# Fitting a nanobody to a DsrE/DsrF-like protein

The surface this nanobody covers combines a helical stretch, where lysines flank an exposed leucine, with neighbouring loops bearing a hydrophobic patch. It belongs to a DsrE/DsrF-like family protein from Succinivibrionaceae.

Target sequence: MILIVISSSPVIDNLYEQGIETALNLADAEIDVSVLIEGEFLNCVEANPQCTGAKKLGQCKLYEVSVYSQSKVDLPFVKAIDTANLQQQASKIVVF

Starting nanobody: EVQLVESGGGLVQAGGSLRLSCVASGITISDDQLAWYRQPPGNERDWVATIDGDRTGYADSVKGRFTVSRDNAKNTLYLQMNSLEPEDTATYYCWDFDYNIWGQGTLVTVSS

Folding the sequences together gives this model.
């Protein structure tokens, strides 16, 4: 499984968007991919669950891409988990 | 006042079909990301289907059996459920991402 980590601030640049698009393109190619949100991206989602960055993240469900975080957010499609186990399962980790 | 109201639930035999409706009032849902979730008795709320624009996504357990759609003229989200199984028994909720609102749910019971 390839793990795409989204950690950059969605307010400063569009790197989060490139990371999400990468995950969607991999899923569209039938590659096993998951998304983990953390860092400044997670902070922004926690502050405003309906921000544009969170709406882009919601597109993962359209491609059946699982979305994870280390903490619970007010978005029903984000699953809070112990992220250490997830990171250990990844064959590649790409951070955005 | 903004609200979502689900309807169309009921008792159905395995192999049967139901169509759920989610009518929105106080908002226009035509550009919103919308979803169906379900809560089986005694369990957590599980994702069923999402629609955003013309794109749709489905949980593996319902793929090929359920179809989500939207009628913008009626401001209504639909879930067509075919080939129903007892494990589809749940309260079904619609959710609007853009407003972060849930309906109150409609109960679907599938008997064997």
């Amino acid at each position: 499984m390839i793990l795409i980590v989204i950690s950059s601030s969605p307010v400063i640049d569009n790197l989060y968007e490139q990371g999400i698009e990468t995950a969607l393109n991999l899923a569209d190619a039938e590659i096993d991919v998951s998304v983990l949100i953390e860092g400044e991206f997670l902070n922004c989602v926690e502050a405003n669950p309906q921000c544009t960055g969170a709406k882009k993240l919601g597109q993962c469900k359209l491609y059946e891409v699982s979305v994870y975080s280390q903490s619970k957010v007010d978005l029903p499609f984000v699953k809070a988990i112990d992220t250490a186990n997830l990171q250990q399962q990844a064959s590649k980790i790409v951070v955005f | 006042e903004v609200q979502l109201v689900e309807s169309g639930g009921g008792l159905v035999q395995a192999g049967g079909s139901l169509r759920l409706s989610c009518v929105a009032s106080g908002i226009t849902i035509s550009d919103d990301q919308l979803a169906w979730y379900r809560q089986p008795p005694g369990n957590e709320r599980d994702w069923v289907a999402t629609i955003d624009g013309d794109r749709t996504g489905y949980a593996d357990s319902v793929k090929g059996r359920f179809t989500v759609s939207r009628d913008n003229a009626k401001n209504t989200l639909y879930l067509q459920m075919n080939s129903l199984e007892p494990e589809d028994t749940a309260t079904y909720y619609c959710w609007d991402f853009d407003y972060n609102i849930w309906g109150q749910g409609t109960l679907v019971t599938v008997s064997s």

Every structure and binding effect here comes from computation, not experiment. Numbering is sequential along each chain, with no antibody scheme. Each candidate modifies the incumbent, the best design so far. Replaced residues are the binder's, and the partners they touch are the target's.

## Arg55→Phe and Phe97→Gln

Arg55 in CDR2 touches Leu62 and hydrogen-bonds to Tyr63; Phe97 in CDR3 nestles among Gln50, Ala54, Lys55, Leu75 and Phe77. What do these replacements do to affinity?

Result: They sharply reduce predicted affinity, leaving no reliable pose. Losing a hydrogen bond or aromatic packing could be responsible.

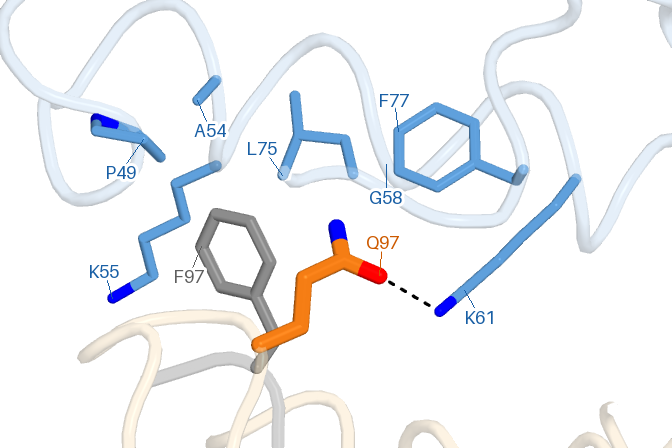
Phe97→Gln near target Ala54, Leu75 and Phe77, with the old side chain gray, the new orange and target residues blue. These views use one predicted model apiece and draw its polar contacts as dashes; the discussion ignores those that don't recur across predictions.

## Phe97→Tyr and Asp98→Glu

Suppose the Phe97 ring gains a hydroxyl, while Asp98, salt-bridged to Lys55, lengthens. Is this a poorer binder?

Result: Yes, a poorer one in prediction, with uncertain placement. Both changes are conservative, suggesting that CDR3 needs a precise fit.

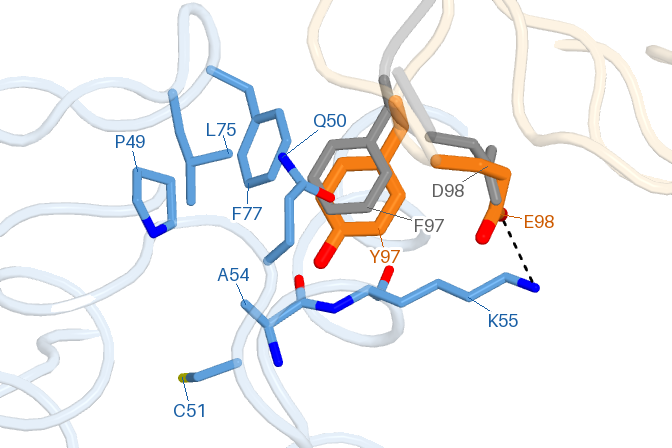
Phe97→Tyr and Asp98→Glu beside target Gln50, Lys55 and Phe77.

## Asp52→Trp and Thr56→Gln

In CDR2, Asp52 rests against Leu62, which Thr56 only grazes. Does this pair improve or worsen binding?

Result: It improves predicted binding and becomes the incumbent. Trp52 spans Lys55, Gln59 and Leu62, while Gln56 stays peripheral. Binder Arg55 gains a salt bridge to Asp28 and a hydrogen bond to Leu62's backbone; binder Tyr58's backbone bonds to Glu64. Leucine probably prefers a nonpolar neighbour to a carboxylate.

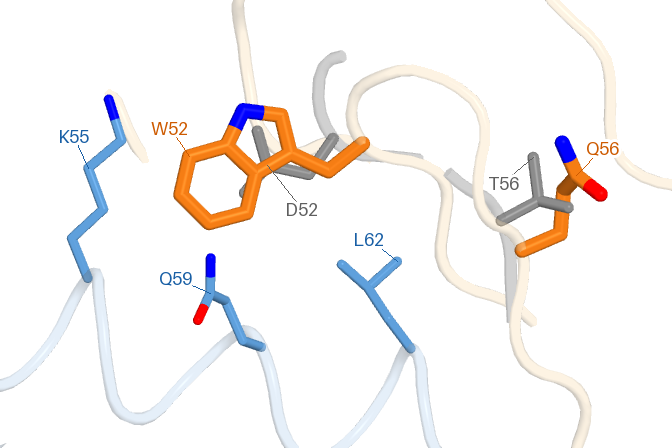
Asp52→Trp and Thr56→Gln with target Lys55, Gln59 and Leu62.

## Trp52→Leu and Tyr58→Lys

Trp52 lies across the helix, and Tyr58 in CDR2 meets Glu64 through its backbone. Does this candidate hold on more tightly?

Result: Seemingly yes, by computation, and both replacements carry forward. Leu52 touches only Leu62, Lys58 keeps the backbone bond, and binder Gln33 loses a hydrogen bond to Lys55's backbone. These contacts don't explain the gain, though positive charge near Glu64 may help.

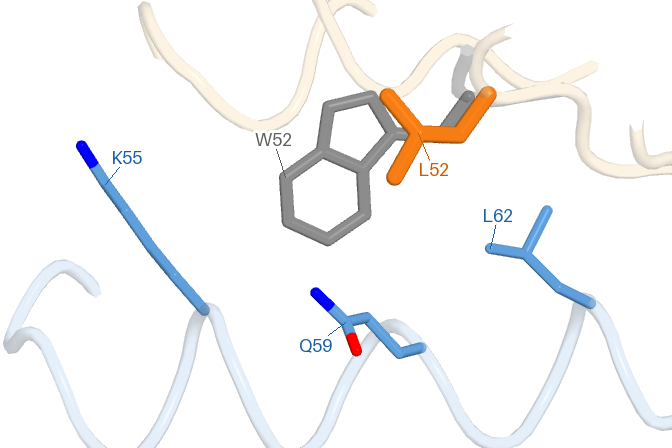
Trp52→Leu beside target Lys55, Gln59 and Leu62.

## Asp98→Pro and Asn100→Gly

In CDR3, Asp98 now only brushes Gln50 and Lys55, while Asn100 leans on Gln50. What happens to affinity?

Result: Predicted affinity falls steeply, and no dependable pose emerges. Proline restricts a backbone and glycine loosens it, so the loop may change shape.

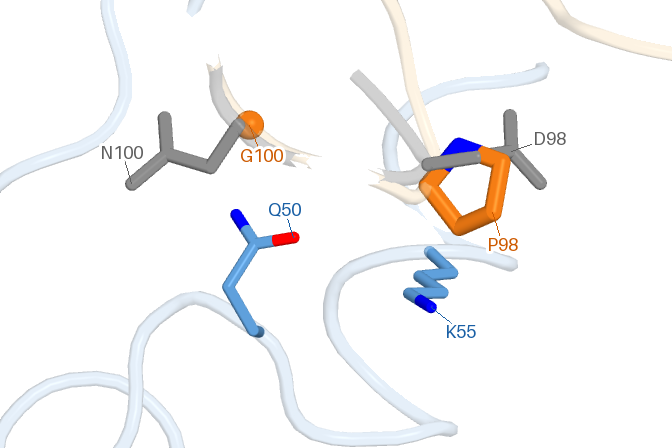
Asp98→Pro and Asn100→Gly, laid onto the incumbent's pose, near target Gln50 and Lys55.

## Lys58→Tyr and Asn100→Gln

Suppose Lys58, backbone-bonded to Glu64, reverts to tyrosine, and Asn100 lengthens beside Gln50. Does binding suffer?

Result: Yes, badly in the model, with no settled placement. Earlier designs accommodate Tyr58, which casts suspicion on Gln100 without isolating it.

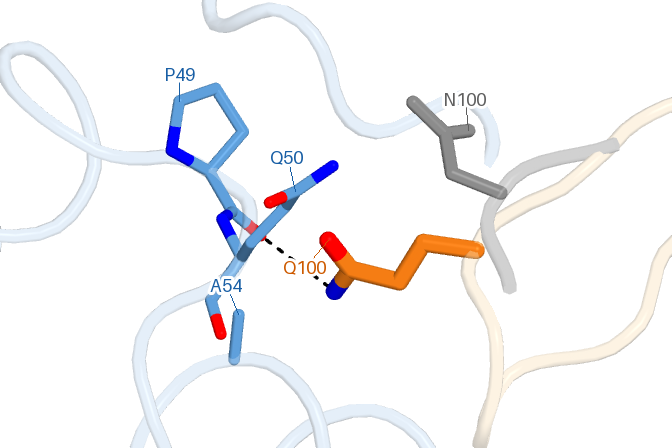
Asn100→Gln near target Pro49, Gln50 and Ala54.

## Leu52→Asp and Gly57→Arg

Leu52 contacts Leu62, and Gly57 in CDR2 skims Lys61, Leu62 and Glu64. Is binding improved or worsened?

Result: Predicted binding is much worse, and the pose is unresolved. Aspartate returns charge to a nonpolar contact, and arginine may crowd the helix.

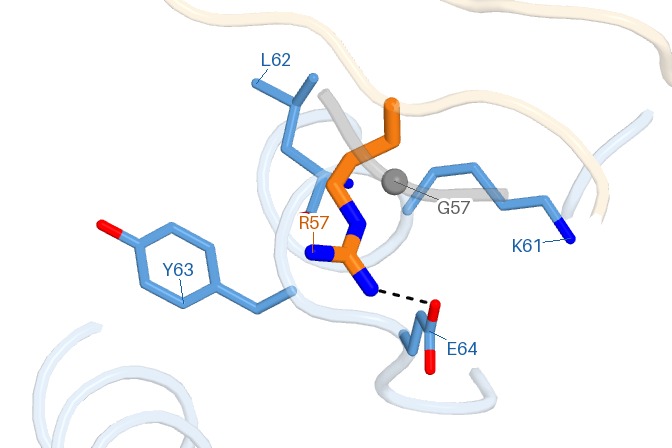
Gly57→Arg beside target Lys61, Leu62 and Glu64.

## Thr50→Ile and Leu52→Pro

Thr50 in CDR2 sits against Lys61 and shares Leu62 with binder Leu52. Does this candidate grip more tightly?

Result: Seemingly not; its modelled grip loosens greatly, without a trustworthy pose. Proline may distort CDR2, or isoleucine may be too bulky.

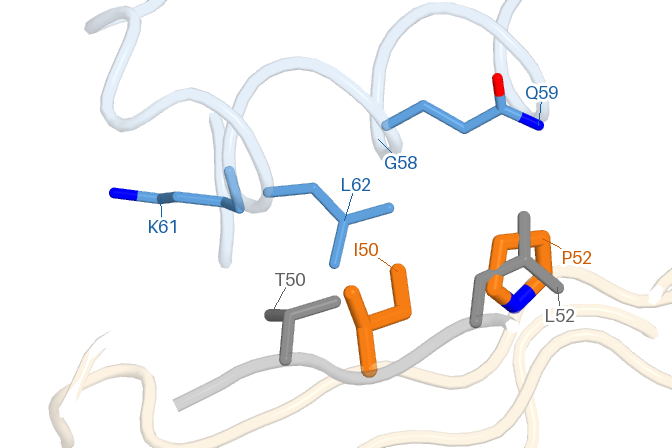
Thr50→Ile and Leu52→Pro near target Gly58, Lys61 and Leu62.

## Ile51→Trp and Trp95→Ile

Ile51 in CDR2 hardly reaches Leu62, whereas Trp95 in CDR3 covers Pro76 and Phe77. How does affinity respond?

Result: It drops far in prediction, with no clear docking. Isoleucine probably covers that patch poorly, and Trp51 could strain the nanobody's fold.

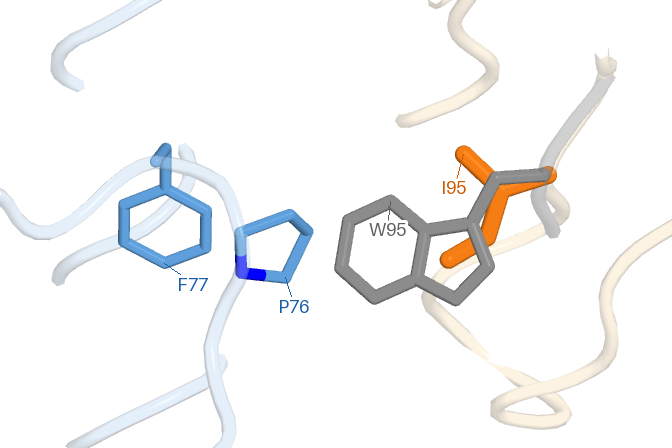
Trp95→Ile, laid onto the incumbent's pose, facing target Pro76 and Phe77.

## Arg55→Tyr and Tyr99→Pro

Arg55 pairs with Asp28 and lies along Leu62 and Tyr63; Tyr99 in CDR3 has no steady partner. Would these replacements make a poorer binder?

Result: Yes, a far poorer one is predicted, its position uncertain. Tyrosine cannot form the salt bridge, and proline may bend CDR3.

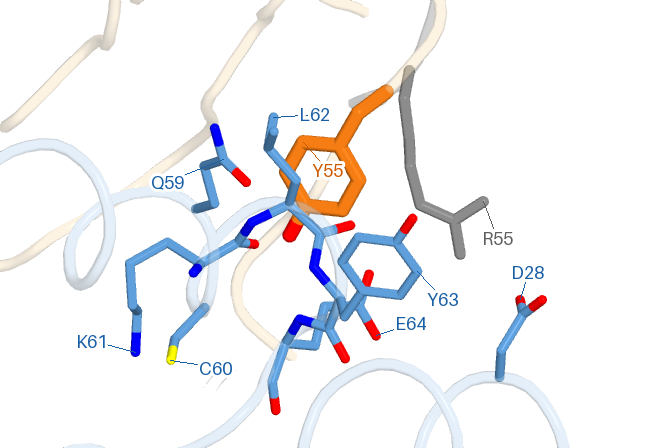
Arg55→Tyr, laid onto the incumbent's pose, near target Asp28, Leu62 and Tyr63.

## Thr50→Leu and Arg55→Trp

Thr50 touches Lys61 and Leu62, while Arg55 reaches Asp28, Leu62 and Tyr63. Do more hydrophobic side chains here improve or worsen binding?

Result: They greatly worsen computed binding, and no pose is convincing. Shape and polar contacts may matter more here than added nonpolar surface.

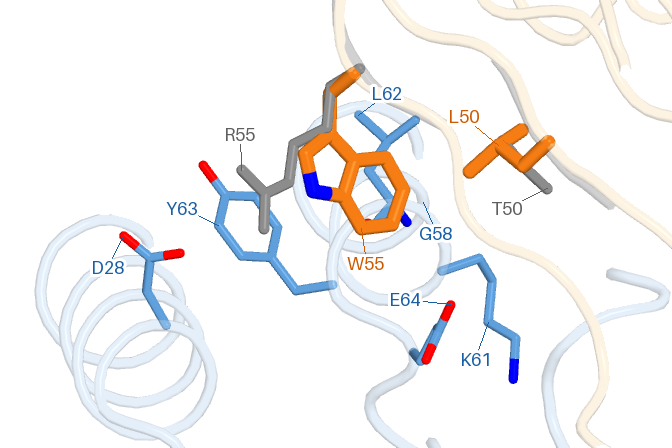
Thr50→Leu and Arg55→Trp, laid onto the incumbent's pose, near target Asp28, Lys61 and Leu62.

## Thr50→Leu and Asn100→Asp

Thr50 meets Lys61 and Leu62, and Asn100 meets Gln50. Does this candidate hold the target more firmly?

Result: Seemingly not; its predicted hold is much weaker and its placement doubtful. Leucine may crowd the helix, while aspartate could repel target Asp74.

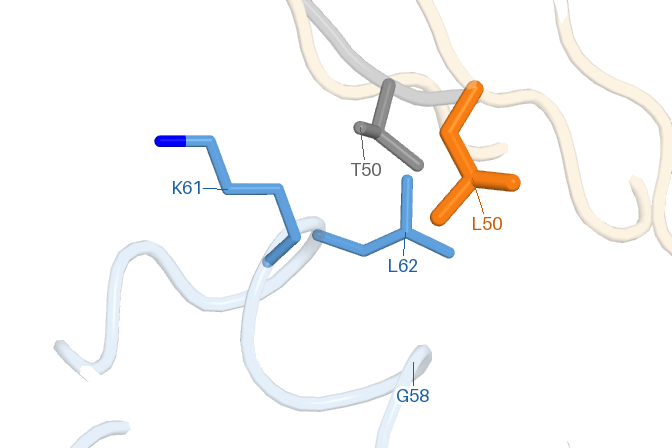
Thr50→Leu beside target Gly58, Lys61 and Leu62.

## Leu52→Ile and Lys58→Arg

Leu52 rests on Leu62, and Lys58's backbone bonds to Glu64. What do these conservative replacements do to affinity?

Result: They raise predicted affinity, giving a new incumbent. Ile52 reaches both Gln59 and Leu62, while Arg58 merely grazes Glu64. Binder Gln33 regains its bond to Lys55's backbone, Trp95 reaches Leu75, and Asn100 hydrogen-bonds to Asp74. Binder Thr50 loses Leu62, and Arg55 loses its salt bridge. Isoleucine's branching may reseat the interface, though Arg58 could contribute.

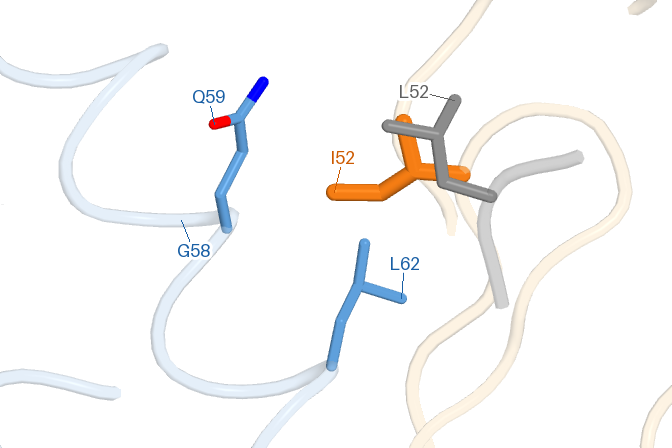
Leu52→Ile against target Gly58, Gln59 and Leu62.

## Arg55→Ile and Arg58→Asn

Arg55 lies along Leu62 and Tyr63, hydrogen-bonding to the latter, and Arg58 skirts Glu64. Suppose both are replaced: is the binder poorer?

Result: Yes, far poorer in prediction. Ile55 retains only Leu62, and Asn58 stays marginal beside Glu64. Losing Tyr63 is a plausible cause, as is losing positive charge.

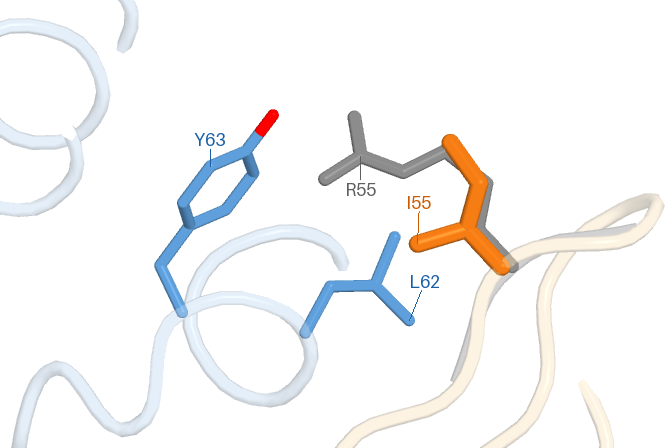
Arg55→Ile beside target Leu62 and Tyr63.

## Arg55→Val and Phe97→Ser

Arg55 holds Leu62 and Tyr63, while Phe97 contacts Gln50, Ala54, Lys55 and Leu75. Does shrinking both help or hurt?

Result: It severely hurts modelled binding, leaving no credible pose. Such short side chains probably leave gaps at both sites.

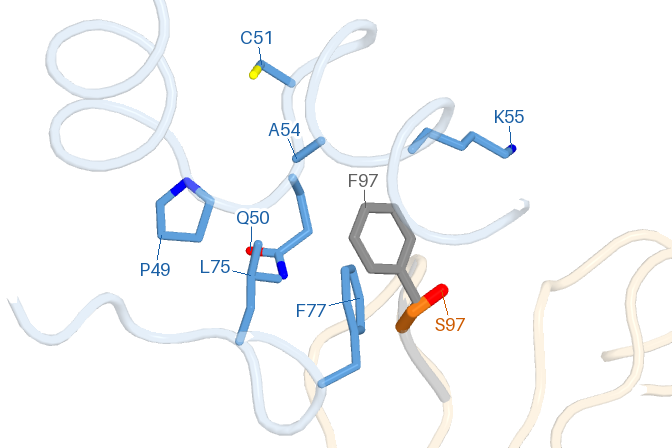
Phe97→Ser, laid onto the incumbent's pose, among target Gln50, Ala54, Lys55 and Leu75.

## Gly57→Arg and Asp98→Asn

Gly57 lightly touches Lys61 and Leu62, and Asp98 again forms a salt bridge with Lys55. Is this candidate's grip tighter?

Result: Seemingly not; the predicted grip is far looser and the pose indefinite. Arginine may lack room, and neutral asparagine forfeits the charge pair.

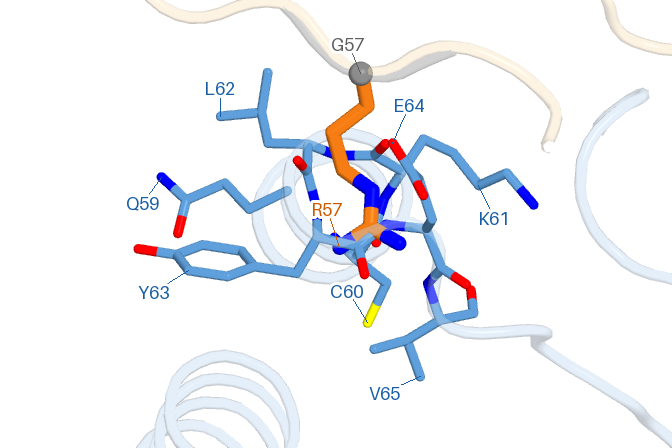
Gly57→Arg, laid onto the incumbent's pose, near target Lys61, Leu62 and Glu64.

## Thr50→Asn and Phe97→Val

Thr50 now leans on Lys61, while Phe97 spans from Ala54 and Lys55 to Gln50 and Leu75. What becomes of affinity?

Result: Computed affinity falls heavily, without a reliable placement. Valine probably cannot match the ring's reach, though Asn50 may also cost packing.

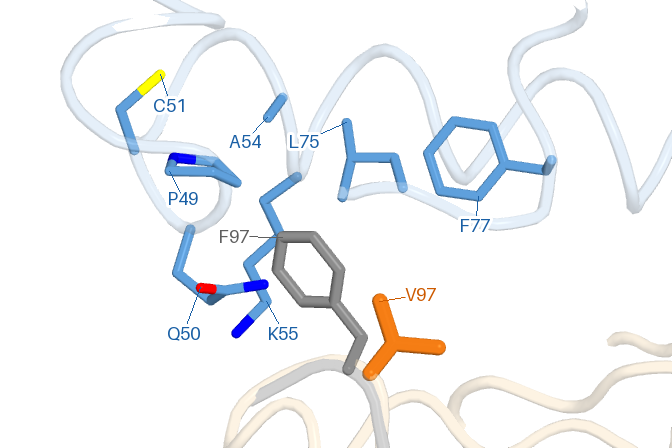
Phe97→Val, laid onto the incumbent's pose, near target Ala54, Lys55 and Leu75.

## Gln33→Leu and Arg55→Tyr

Gln33 in CDR1 hydrogen-bonds to Lys55's backbone, and Arg55 to Tyr63. Would replacing both weaken binding?

Result: Yes, greatly, the model predicts, and the pose is unclear. Leucine's side chain cannot hydrogen-bond, and tyrosine may not reproduce arginine's geometry.

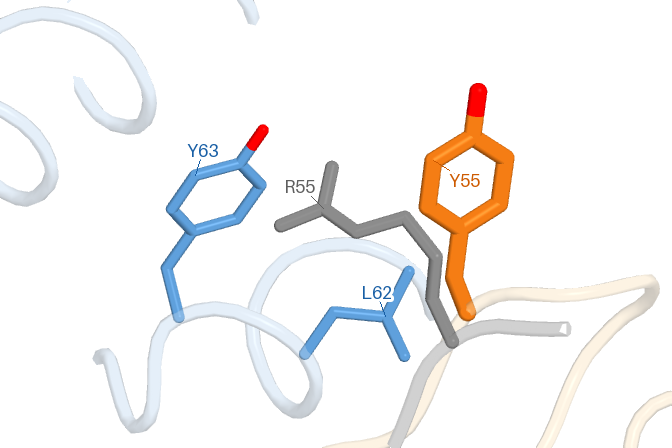
Arg55→Tyr, laid onto the incumbent's pose, beside target Leu62 and Tyr63.

## Phe97→Ile and Asn100→His

Phe97 touches Gln50, Ala54, Lys55 and Leu75; Asn100 touches Gln50 and bonds to Asp74. Does binding improve or worsen?

Result: Predicted binding worsens greatly. Ile97 contacts only Phe77. His100 meets Pro49, Gln50 and Asp74, hydrogen-bonding to Asp74's side chain and backbone, and binder Asp98's backbone gains a bond to Gln50. These additions apparently cannot offset the lost aromatic packing.

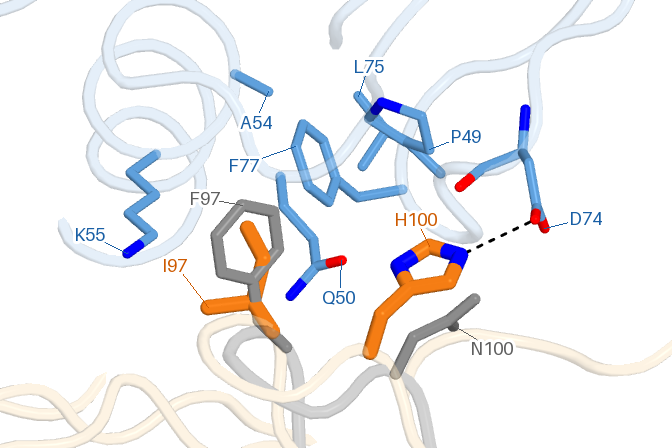
Phe97→Ile and Asn100→His near target Gln50, Asp74 and Phe77.

## What does this target want from a binder?

The best design is the Leu52→Ile and Lys58→Arg candidate, which differs from the start by Asp52→Ile, Thr56→Gln and Tyr58→Arg. Its predicted binding is far better than the start's, with moderate confidence in the modelled interface.

Final sequence: EVQLVESGGGLVQAGGSLRLSCVASGITISDDQLAWYRQPPGNERDWVATIIGDRQGRADSVKGRFTVSRDNAKNTLYLQMNSLEPEDTATYYCWDFDYNIWGQGTLVTVSS

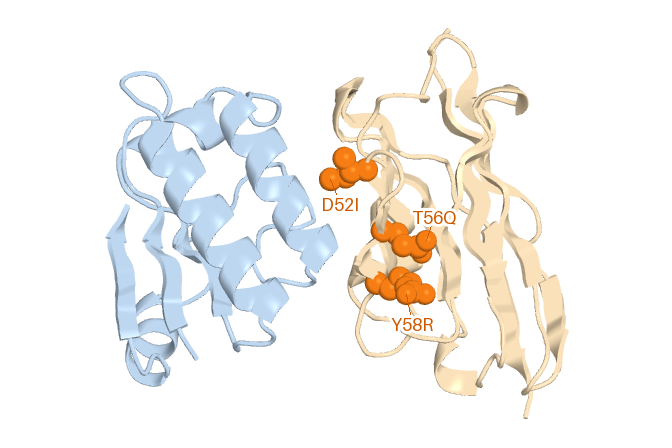
The final complex, target pale blue and binder pale orange, with side chains that differ from the start as orange spheres.

The predictions favor aromatic cover for target Leu75, Pro76 and Phe77, supplied by binder Trp95 and framework Tyr37 and Trp102, with Phe97 bridging to the helix. Along that helix they favor a nonpolar binder residue at 52, with isoleucine in the best design, and Arg55 against target Leu62 and Tyr63. Binder Trp47 and the compact Thr50 support target Lys61.

Polar links complete the modelled fit: binder Gln33 and Asp98 with target Lys55, binder Asn100 with target Asp74, and binder Lys63 with target Glu64. Positive charge at binder position 58 may help, while Gln56 has no clear role.

The predictions argue against replacing binder Arg55 or Phe97, enlarging Thr50 or Gly57, and putting proline into CDR2 or CDR3. Because every candidate pairs its replacements, each single-position preference remains an inference.